Engineer: A tryptophan sits in a loop at this site on hydroxyisourate hydrolase, alongside strands bearing valines, leucines and lysines. The binder is an 83-residue helical minibinder.

The target sequence is: MNAGISIHVVDVATGKVAEGLTVSVERLKDGNRELTCAGQIAANGLFAELADHSEMFEPGQYEVCLDVADFYRAQGIQLPQVPFLDVLVYRFGLDDPQQHYHLPFKLTAWGLSCFRGGA

The starting binder is: SEELKEQLREALSNLVNQIEDPDDRKIVAEIAKKAMKKVEKGEVKEAERFVMEQAQKHSGNMNVFMNLISILMAIEYYDFMAQ

Predicted structure:
């Protein structure tokens, strides 16, 4: 069991994992943004890129960016010219680097939920 | 439309089938089934209210609660798309 961040994403409109959704994770420090990693949701619904970084998260503020509009457009969904969700940004605090922070995102093109899991 | 209803049926089935705990899955499946029957009758807002009430009733079981919120989100998406 690794400390750090894990991300799982489900497309609630189909009930299937959001395979191919583009994800990035950045750390916010002293007014700067430092990219931690970027990639895509895998076939198991997890952002696999985080496995390579699971030991190296420091206490601080982080942002997860999800390219929601691009994901739904790639599936053939007709979105408004200005989509309601474009890049979804989820900012959270990581206080205890010994804990695991699991972020299970549930999405549609018009909504999200996420309740932290892990510990 | 009937296409949107079929999409919702499939989404609810997928969401239920992903629940690993068999007792939790049984609870969510029964609630999803009742909610879908209301949608079939055109009672979409009633379906949403019913699932929200069930989520509150099961708030002491986080896995059931979180999965009922997913069921609710799927129905709300259907409701939005059907307008």

How do they meet?

Analyst: Every structure and binding effect here is computed from modelled interfaces, and none is measured. Binder helix 1 lies against target Thr14 and Gly15, while helix 4 covers a patch including target Val12, Lys106, Trp110 and Phe115. Each step changes the binder and is compared with the parent sequence, the best design so far.

Engineer: Characterise the effect of Gln18 to Leu, in helix 1.

Analyst: Favourable: predicted binding improves, and Leu18 joins the parent sequence. Glutamine hydrogen-bonds to the backbone of target Gly15, whereas leucine rests against target Val10. Covering that nonpolar side chain is probably worth more than the hydrogen bond.

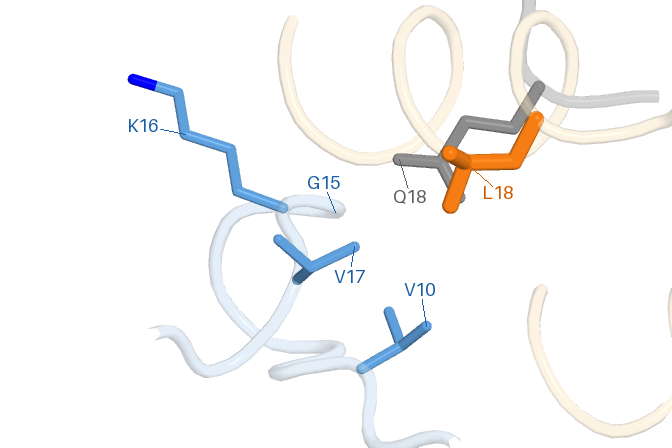
Gln18 to Leu near target Val10 and Gly15, with the old side chain gray, the new one orange and target residues blue. Each close-up shows one of several predicted models, with close polar atoms joined by dashes; the text goes by what most predictions agree on, which may be fewer bonds.

Engineer: Phe65 to Val and Phe80 to Ile, in helix 4: keep or toss?

Analyst: Toss; modelled binding worsens. Position 65 loses target Phe115, while position 80 still reaches target Trp110. Smaller side chains may cover these aromatic rings less well, though neither change is isolated.

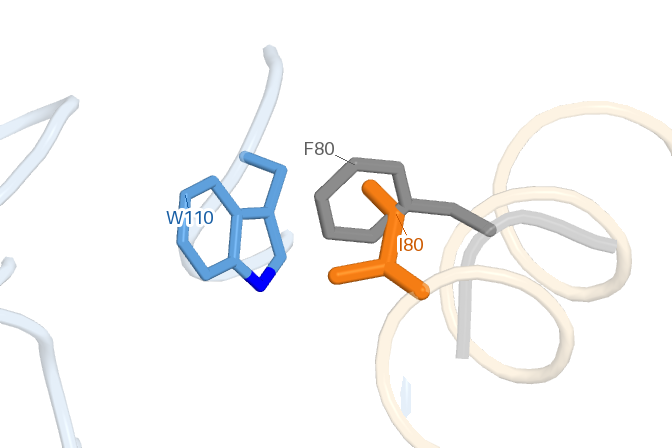
Phe80 to Ile beside target Trp110.

Engineer: Do Ala11 to His, Met66 to Leu, Met73 to Gln and Phe80 to Tyr leave binding intact?

Analyst: No, they are predicted to impair it severely. The original residues touch target Thr14, Phe115, Val12 and Trp110, among others. The variant cannot be placed reliably, so contacts cannot identify the cause.

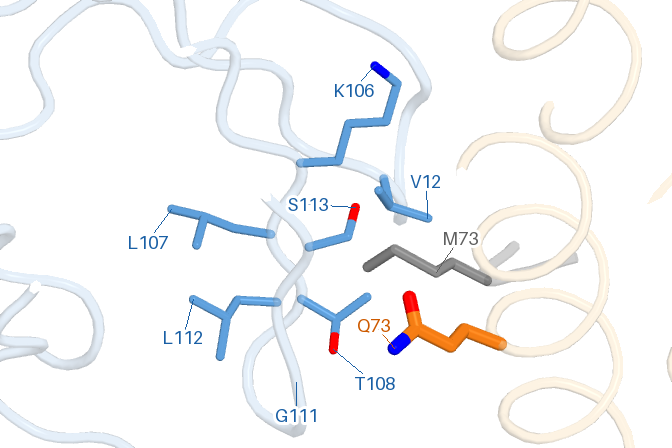
Met73 to Gln near target Val12, Lys106 and Leu112.

Engineer: With Glu10 to Asn, Phe65 to Ile, Met73 to Gln and Phe80 to Val, would the binder hold more firmly?

Analyst: No, far less firmly in the prediction, again with no dependable arrangement. This step and the previous one share Gln73, hinting that an amide suits target Val12 and Leu112 poorly, but the accompanying changes could also be responsible.

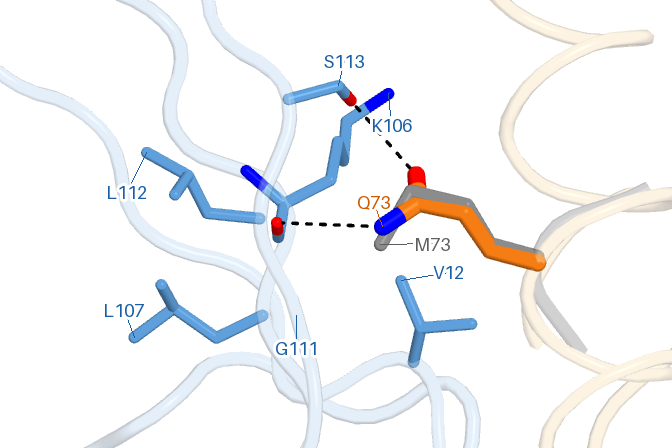
Met73 to Gln among target Val12, Leu107 and Leu112.

Engineer: How would Glu10 to Lys, Arg25 to Lys, Glu48 to Lys and Lys57 to Glu change the interaction?

Analyst: They likely wouldn't: predicted binding is about level, and the parent sequence stays. Position 10 only grazes target Thr14 with either charge, and the others, in helices 2 and 3, make no lasting contact.

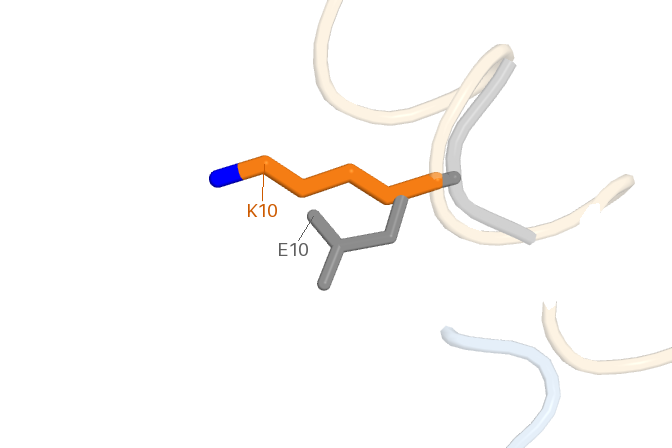
Glu10 to Lys, with no target residue near enough to draw.

Engineer: Do Lys57 to Glu, Met66 to Glu, Ile75 to Val and Glu76 to Gln reduce binding?

Analyst: No, they increase predicted binding, and all four carry forward. In helix 4, Met66 leans on target Phe115; Glu66 instead meets target Pro104 and forms a salt bridge with target Lys106. That charge pairing is a plausible explanation, since the other positions stay off the target, but it is not tested alone.

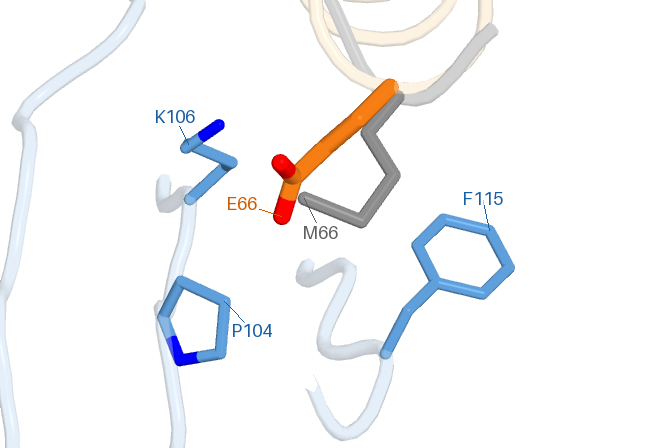
Met66 to Glu near target Pro104, Lys106 and Phe115.

Engineer: What is the effect of Ala11 to Gln, Leu15 to Asn, Leu18 to Met and Phe80 to Leu?

Analyst: Very unfavourable: computed binding suffers greatly. The parent residues touch target Thr14, Gly15, Val10 and Trp110, respectively. Disturbing so much of helix 1 may unseat it, though the new placement is too uncertain to tell.

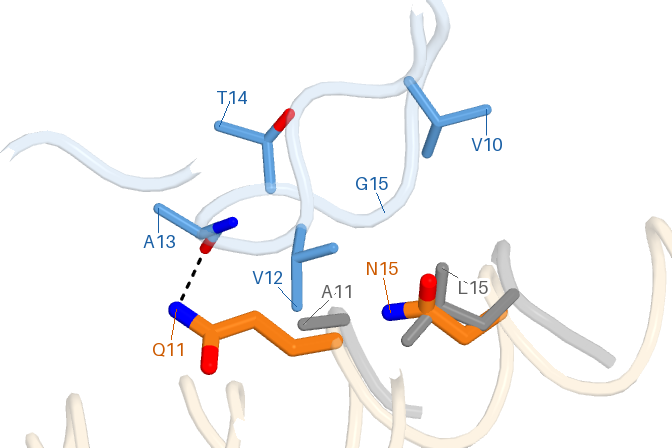
Ala11 to Gln and Leu15 to Asn near target Val12, Thr14 and Gly15.

Engineer: Keep or toss Met73 to Phe with Phe80 to Met?

Analyst: Toss; predicted binding is far worse. Phe73 retains target Val12, Leu112 and Ser113 but loses Lys106 and Leu107, while Met80 still touches target Trp110. A rigid ring may follow these strands less well than flexible methionine, although losing the ring at position 80 could matter too.

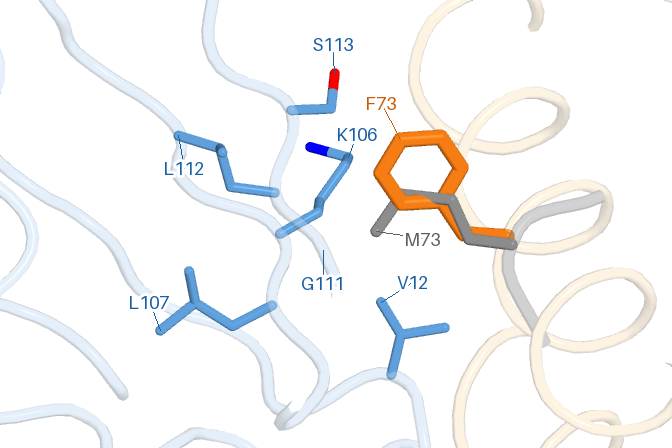
Met73 to Phe among target Val12, Lys106, Leu107 and Leu112.

Engineer: Does Met73 to Val alone leave binding intact?

Analyst: No, it impairs modelled binding. Methionine reaches target Val12, Lys106, Leu107, Leu112 and Ser113; valine keeps only Val12. New contacts from binder Leu18 and Glu66 do not compensate. Both side chains are nonpolar, so reach seems important, and valine's lower preference for helices may add to the cost.

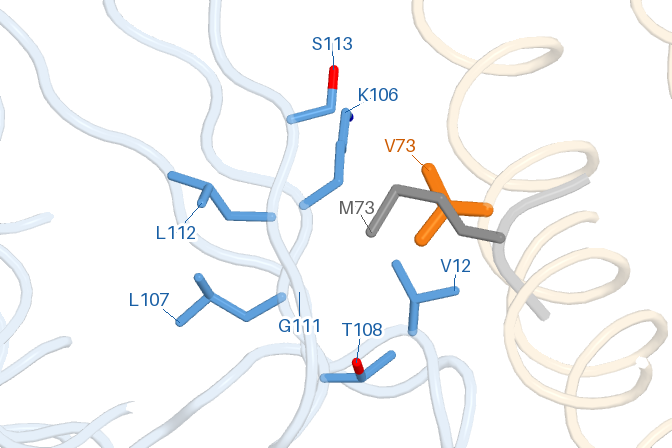
Met73 to Val near target Val12, Leu112 and Ser113.

Engineer: Would Leu18 to Gln and Glu57 to Lys give a firmer hold?

Analyst: No, a looser one is predicted. Gln18 merely brushes target Val10, Gly15 and Val17, where leucine sits against Val10. Position 57 has no stable contact either way. This agrees with the first step's preference for leucine.

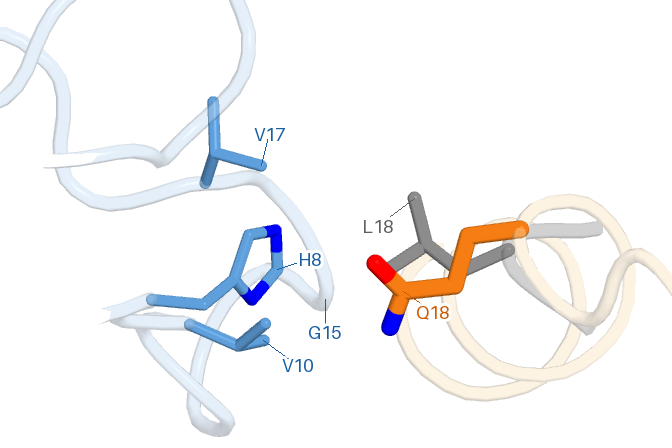
Leu18 to Gln near target Val10, Gly15 and Val17.

Engineer: How would Leu18 to Trp and Tyr77 to Val alter the interaction?

Analyst: They are expected to weaken it greatly. Trp18 trades target Val10 for His8, Val17 and a hydrogen bond to the Gly15 backbone. In helix 4, Val77 keeps target Thr108 and Trp110 but loses Ala13. The added contacts apparently cannot replace the original fit, though either change could dominate.

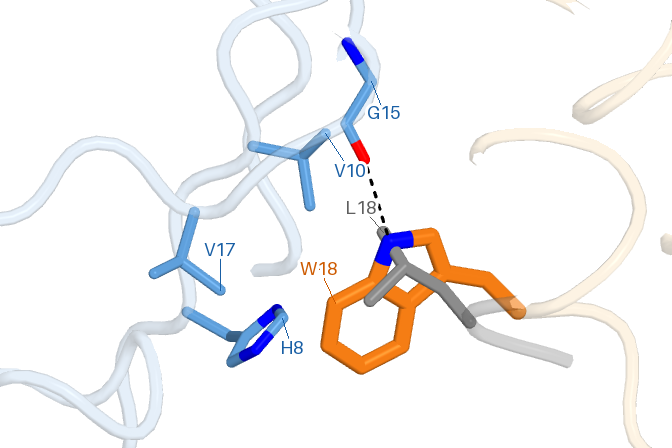
Leu18 to Trp near target His8, Val10, Gly15 and Val17.

Engineer: Do Ala11 to Tyr and Phe65 to Thr reduce binding?

Analyst: Yes, predicted binding drops sharply, leaving no trustworthy arrangement to inspect. Tyrosine might crowd the place where alanine meets target Thr14, and threonine offers less nonpolar surface for target Phe115.

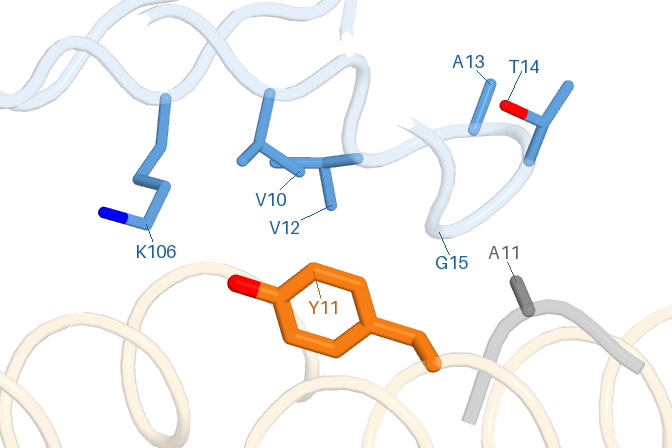
Ala11 to Tyr near target Ala13, Thr14 and Gly15.

Engineer: Characterise Phe65 to Lys, Ser70 to Asp, Met73 to Asp and Tyr77 to Phe, all in helix 4.

Analyst: Strongly unfavourable for computed binding. Asp70 gains a salt bridge with target Lys106, and Phe77 keeps tyrosine's partners. However, Lys65 loses target Phe115, and Asp73 exchanges methionine's broad packing for a hydrogen bond to target Ser113. Putting a charge against nonpolar surface probably costs more than the salt bridge returns.

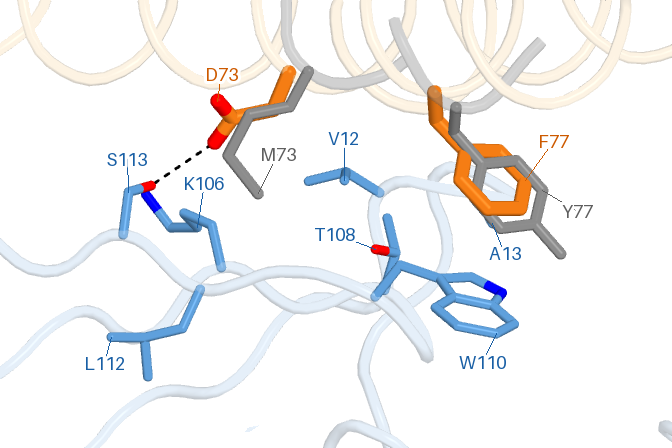
Met73 to Asp and Tyr77 to Phe near target Val12, Trp110 and Ser113.

Engineer: Ala11 to Asn, Met73 to Phe, Tyr77 to Val and Met81 to Leu: keep or toss?

Analyst: Toss; predicted binding worsens greatly. All four parent residues touch the target, with binder Tyr77 and Met81 both against target Trp110. The variant has no reliable placement, so the loss cannot be apportioned.

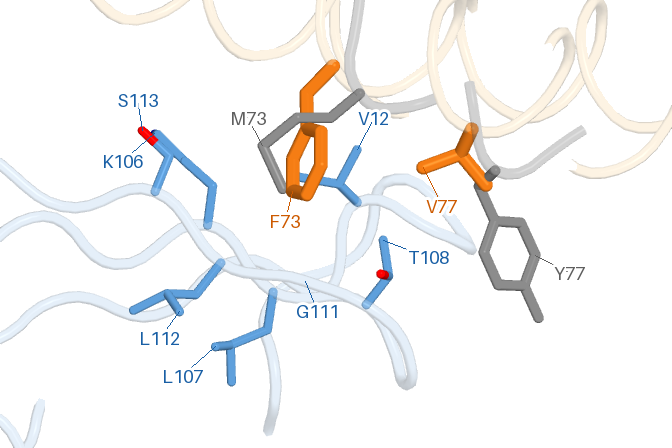
Met73 to Phe and Tyr77 to Val near target Val12, Thr108 and Leu112.

Engineer: Does Glu2 to Gln leave binding intact?

Analyst: Yes, essentially untouched in the prediction, and the parent sequence stays. Neither residue engages the target from the start of helix 1, so this charge seems dispensable.

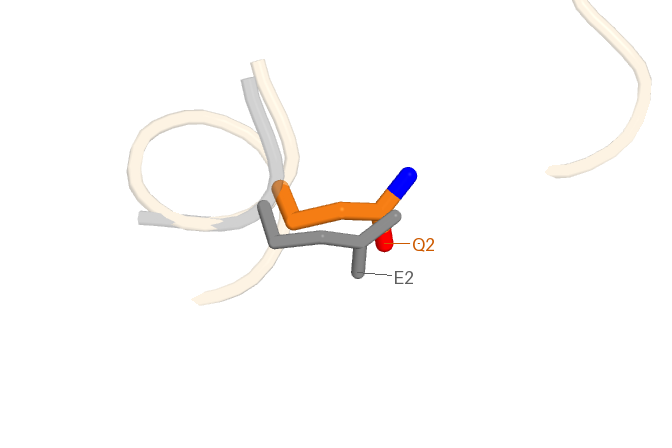
Glu2 to Gln, with no target residue close enough to show.

Engineer: With Tyr77 to Ser, would the binder grip more firmly?

Analyst: No, it is predicted to grip less firmly. Serine keeps target Thr108 but loses Ala13 and Trp110, and extra contacts from binder Glu66 and Met73 do not make up for it. This single change suggests that the large ring is useful for spanning the two target loops.

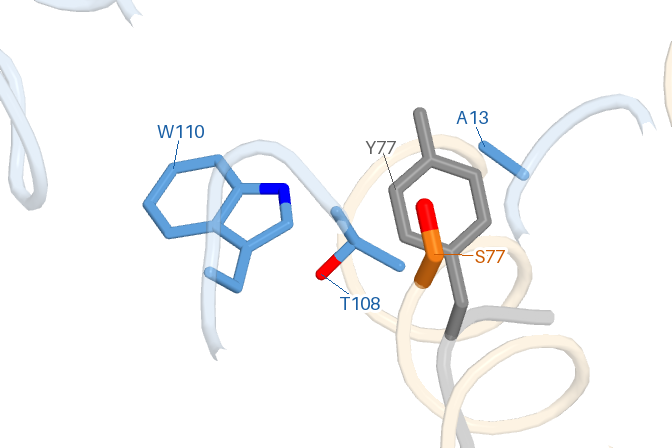
Tyr77 to Ser near target Ala13, Thr108 and Trp110.

Engineer: What would Asn14 to Val and Met73 to Tyr do to the interaction?

Analyst: They would greatly weaken it, as modelled. Val14 touches target Gly15 and Lys16 but loses asparagine's hydrogen bond to the target Thr14 backbone. Tyr73 hydrogen-bonds to target Thr108 and the backbones of Gly111 and Leu112, yet loses Leu107 and Ser113. New hydrogen bonds may gain little when they replace bonds to water, but the two changes cannot be separated.

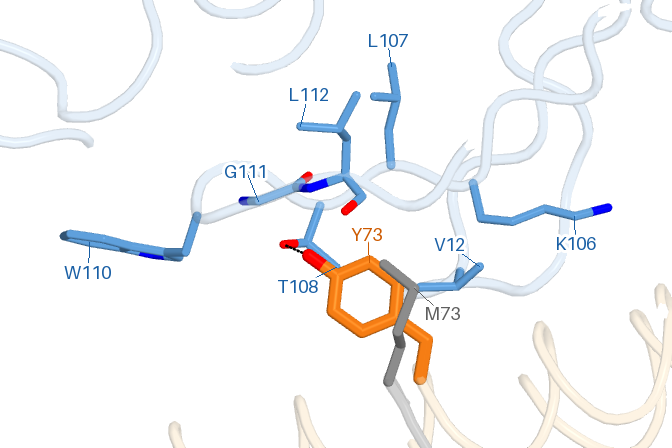
Met73 to Tyr near target Thr108, Gly111 and Leu112.

Engineer: Do Glu3 to Val and Glu48 to Lys reduce binding?

Analyst: No, predicted binding increases, and both enter the parent sequence. These positions, in helices 1 and 3, have no persistent target contact before or after, so contacts do not explain the gain.

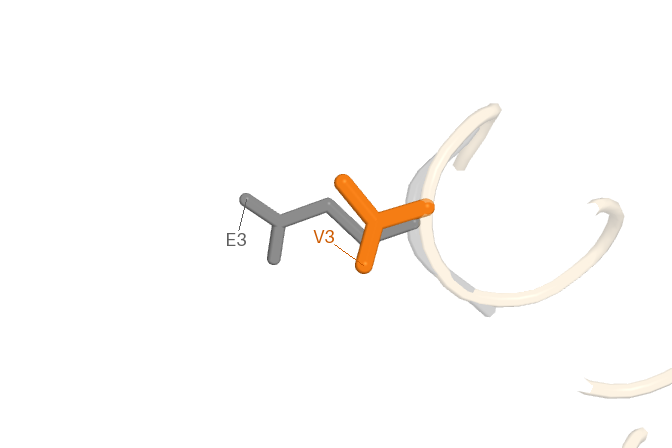
Glu3 to Val, with no target residue within drawing range.

Engineer: Describe the effect of Asp23 to Glu, Ala29 to Glu, Lys37 to Glu and Glu66 to Met.

Analyst: Unfavourable: computed binding suffers. Met66 settles against target Phe115, while binder Ile69 loses that contact. The result fits a preference for Glu66, but in this parent sequence glutamate only skims target Pro104, Lys106 and Phe115, so a lost salt bridge is a doubtful explanation. The helix 2 changes stay off the target but add negative charge and could contribute.

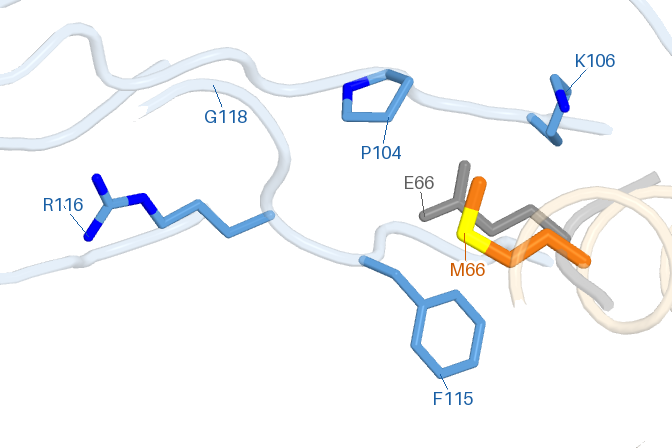
Glu66 to Met near target Pro104, Lys106 and Phe115.

Engineer: Which design is best overall?

Analyst: The one carrying Glu3 to Val, Gln18 to Leu, Glu48 to Lys, Lys57 to Glu, Met66 to Glu, Ile75 to Val and Glu76 to Gln. Its predicted binding is far better than the start's, and its interface is modelled with confidence.

Its sequence is: SEVLKEQLREALSNLVNLIEDPDDRKIVAEIAKKAMKKVEKGEVKEAKRFVMEQAQEHSGNMNVFENLISILMAVQYYDFMAQ

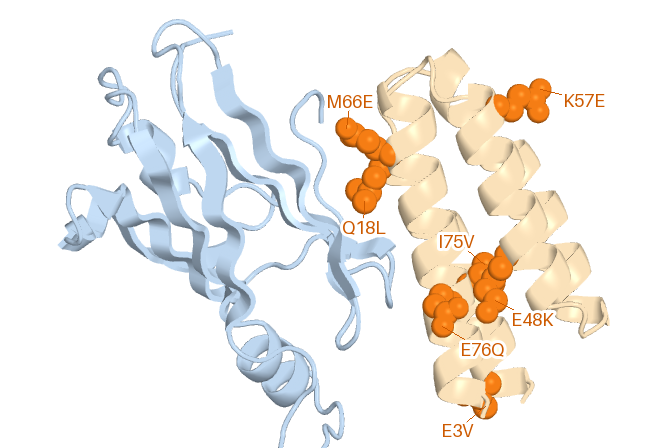
The final complex, with the target pale blue, the binder pale orange and side chains that differ from the start as orange spheres.

Engineer: What does this target want from a binder?

Analyst: The predictions favor a long, flexible, nonpolar methionine at binder position 73, against target Val12, Lys106, Leu107 and Leu112. They also favor a large ring, here tyrosine, at 77 across target Ala13, Thr108 and Trp110, and leucine at 18 on target Val10. Single changes support each of these.

Grouped changes give softer support for keeping the binder's small Ala11, hydrogen-bonding Asn14 and nonpolar Leu15 along target Thr14 and Gly15, and its aromatic Phe65 and Phe80 against target Phe115 and Trp110. Glutamate at 66 appears helpful near target Lys106, though its salt bridge does not persist. In the final model, binder Ser70 hydrogen-bonds to that lysine, and binder Ile69 helps cover target Phe115.

The predictions argue against shortening 73 or 77, and designs with polar, charged or aromatic replacements at 73, or larger residues at 11, all fare much worse, always alongside other changes. Overall, they favor preserving the close nonpolar fit over adding polar contacts at its expense.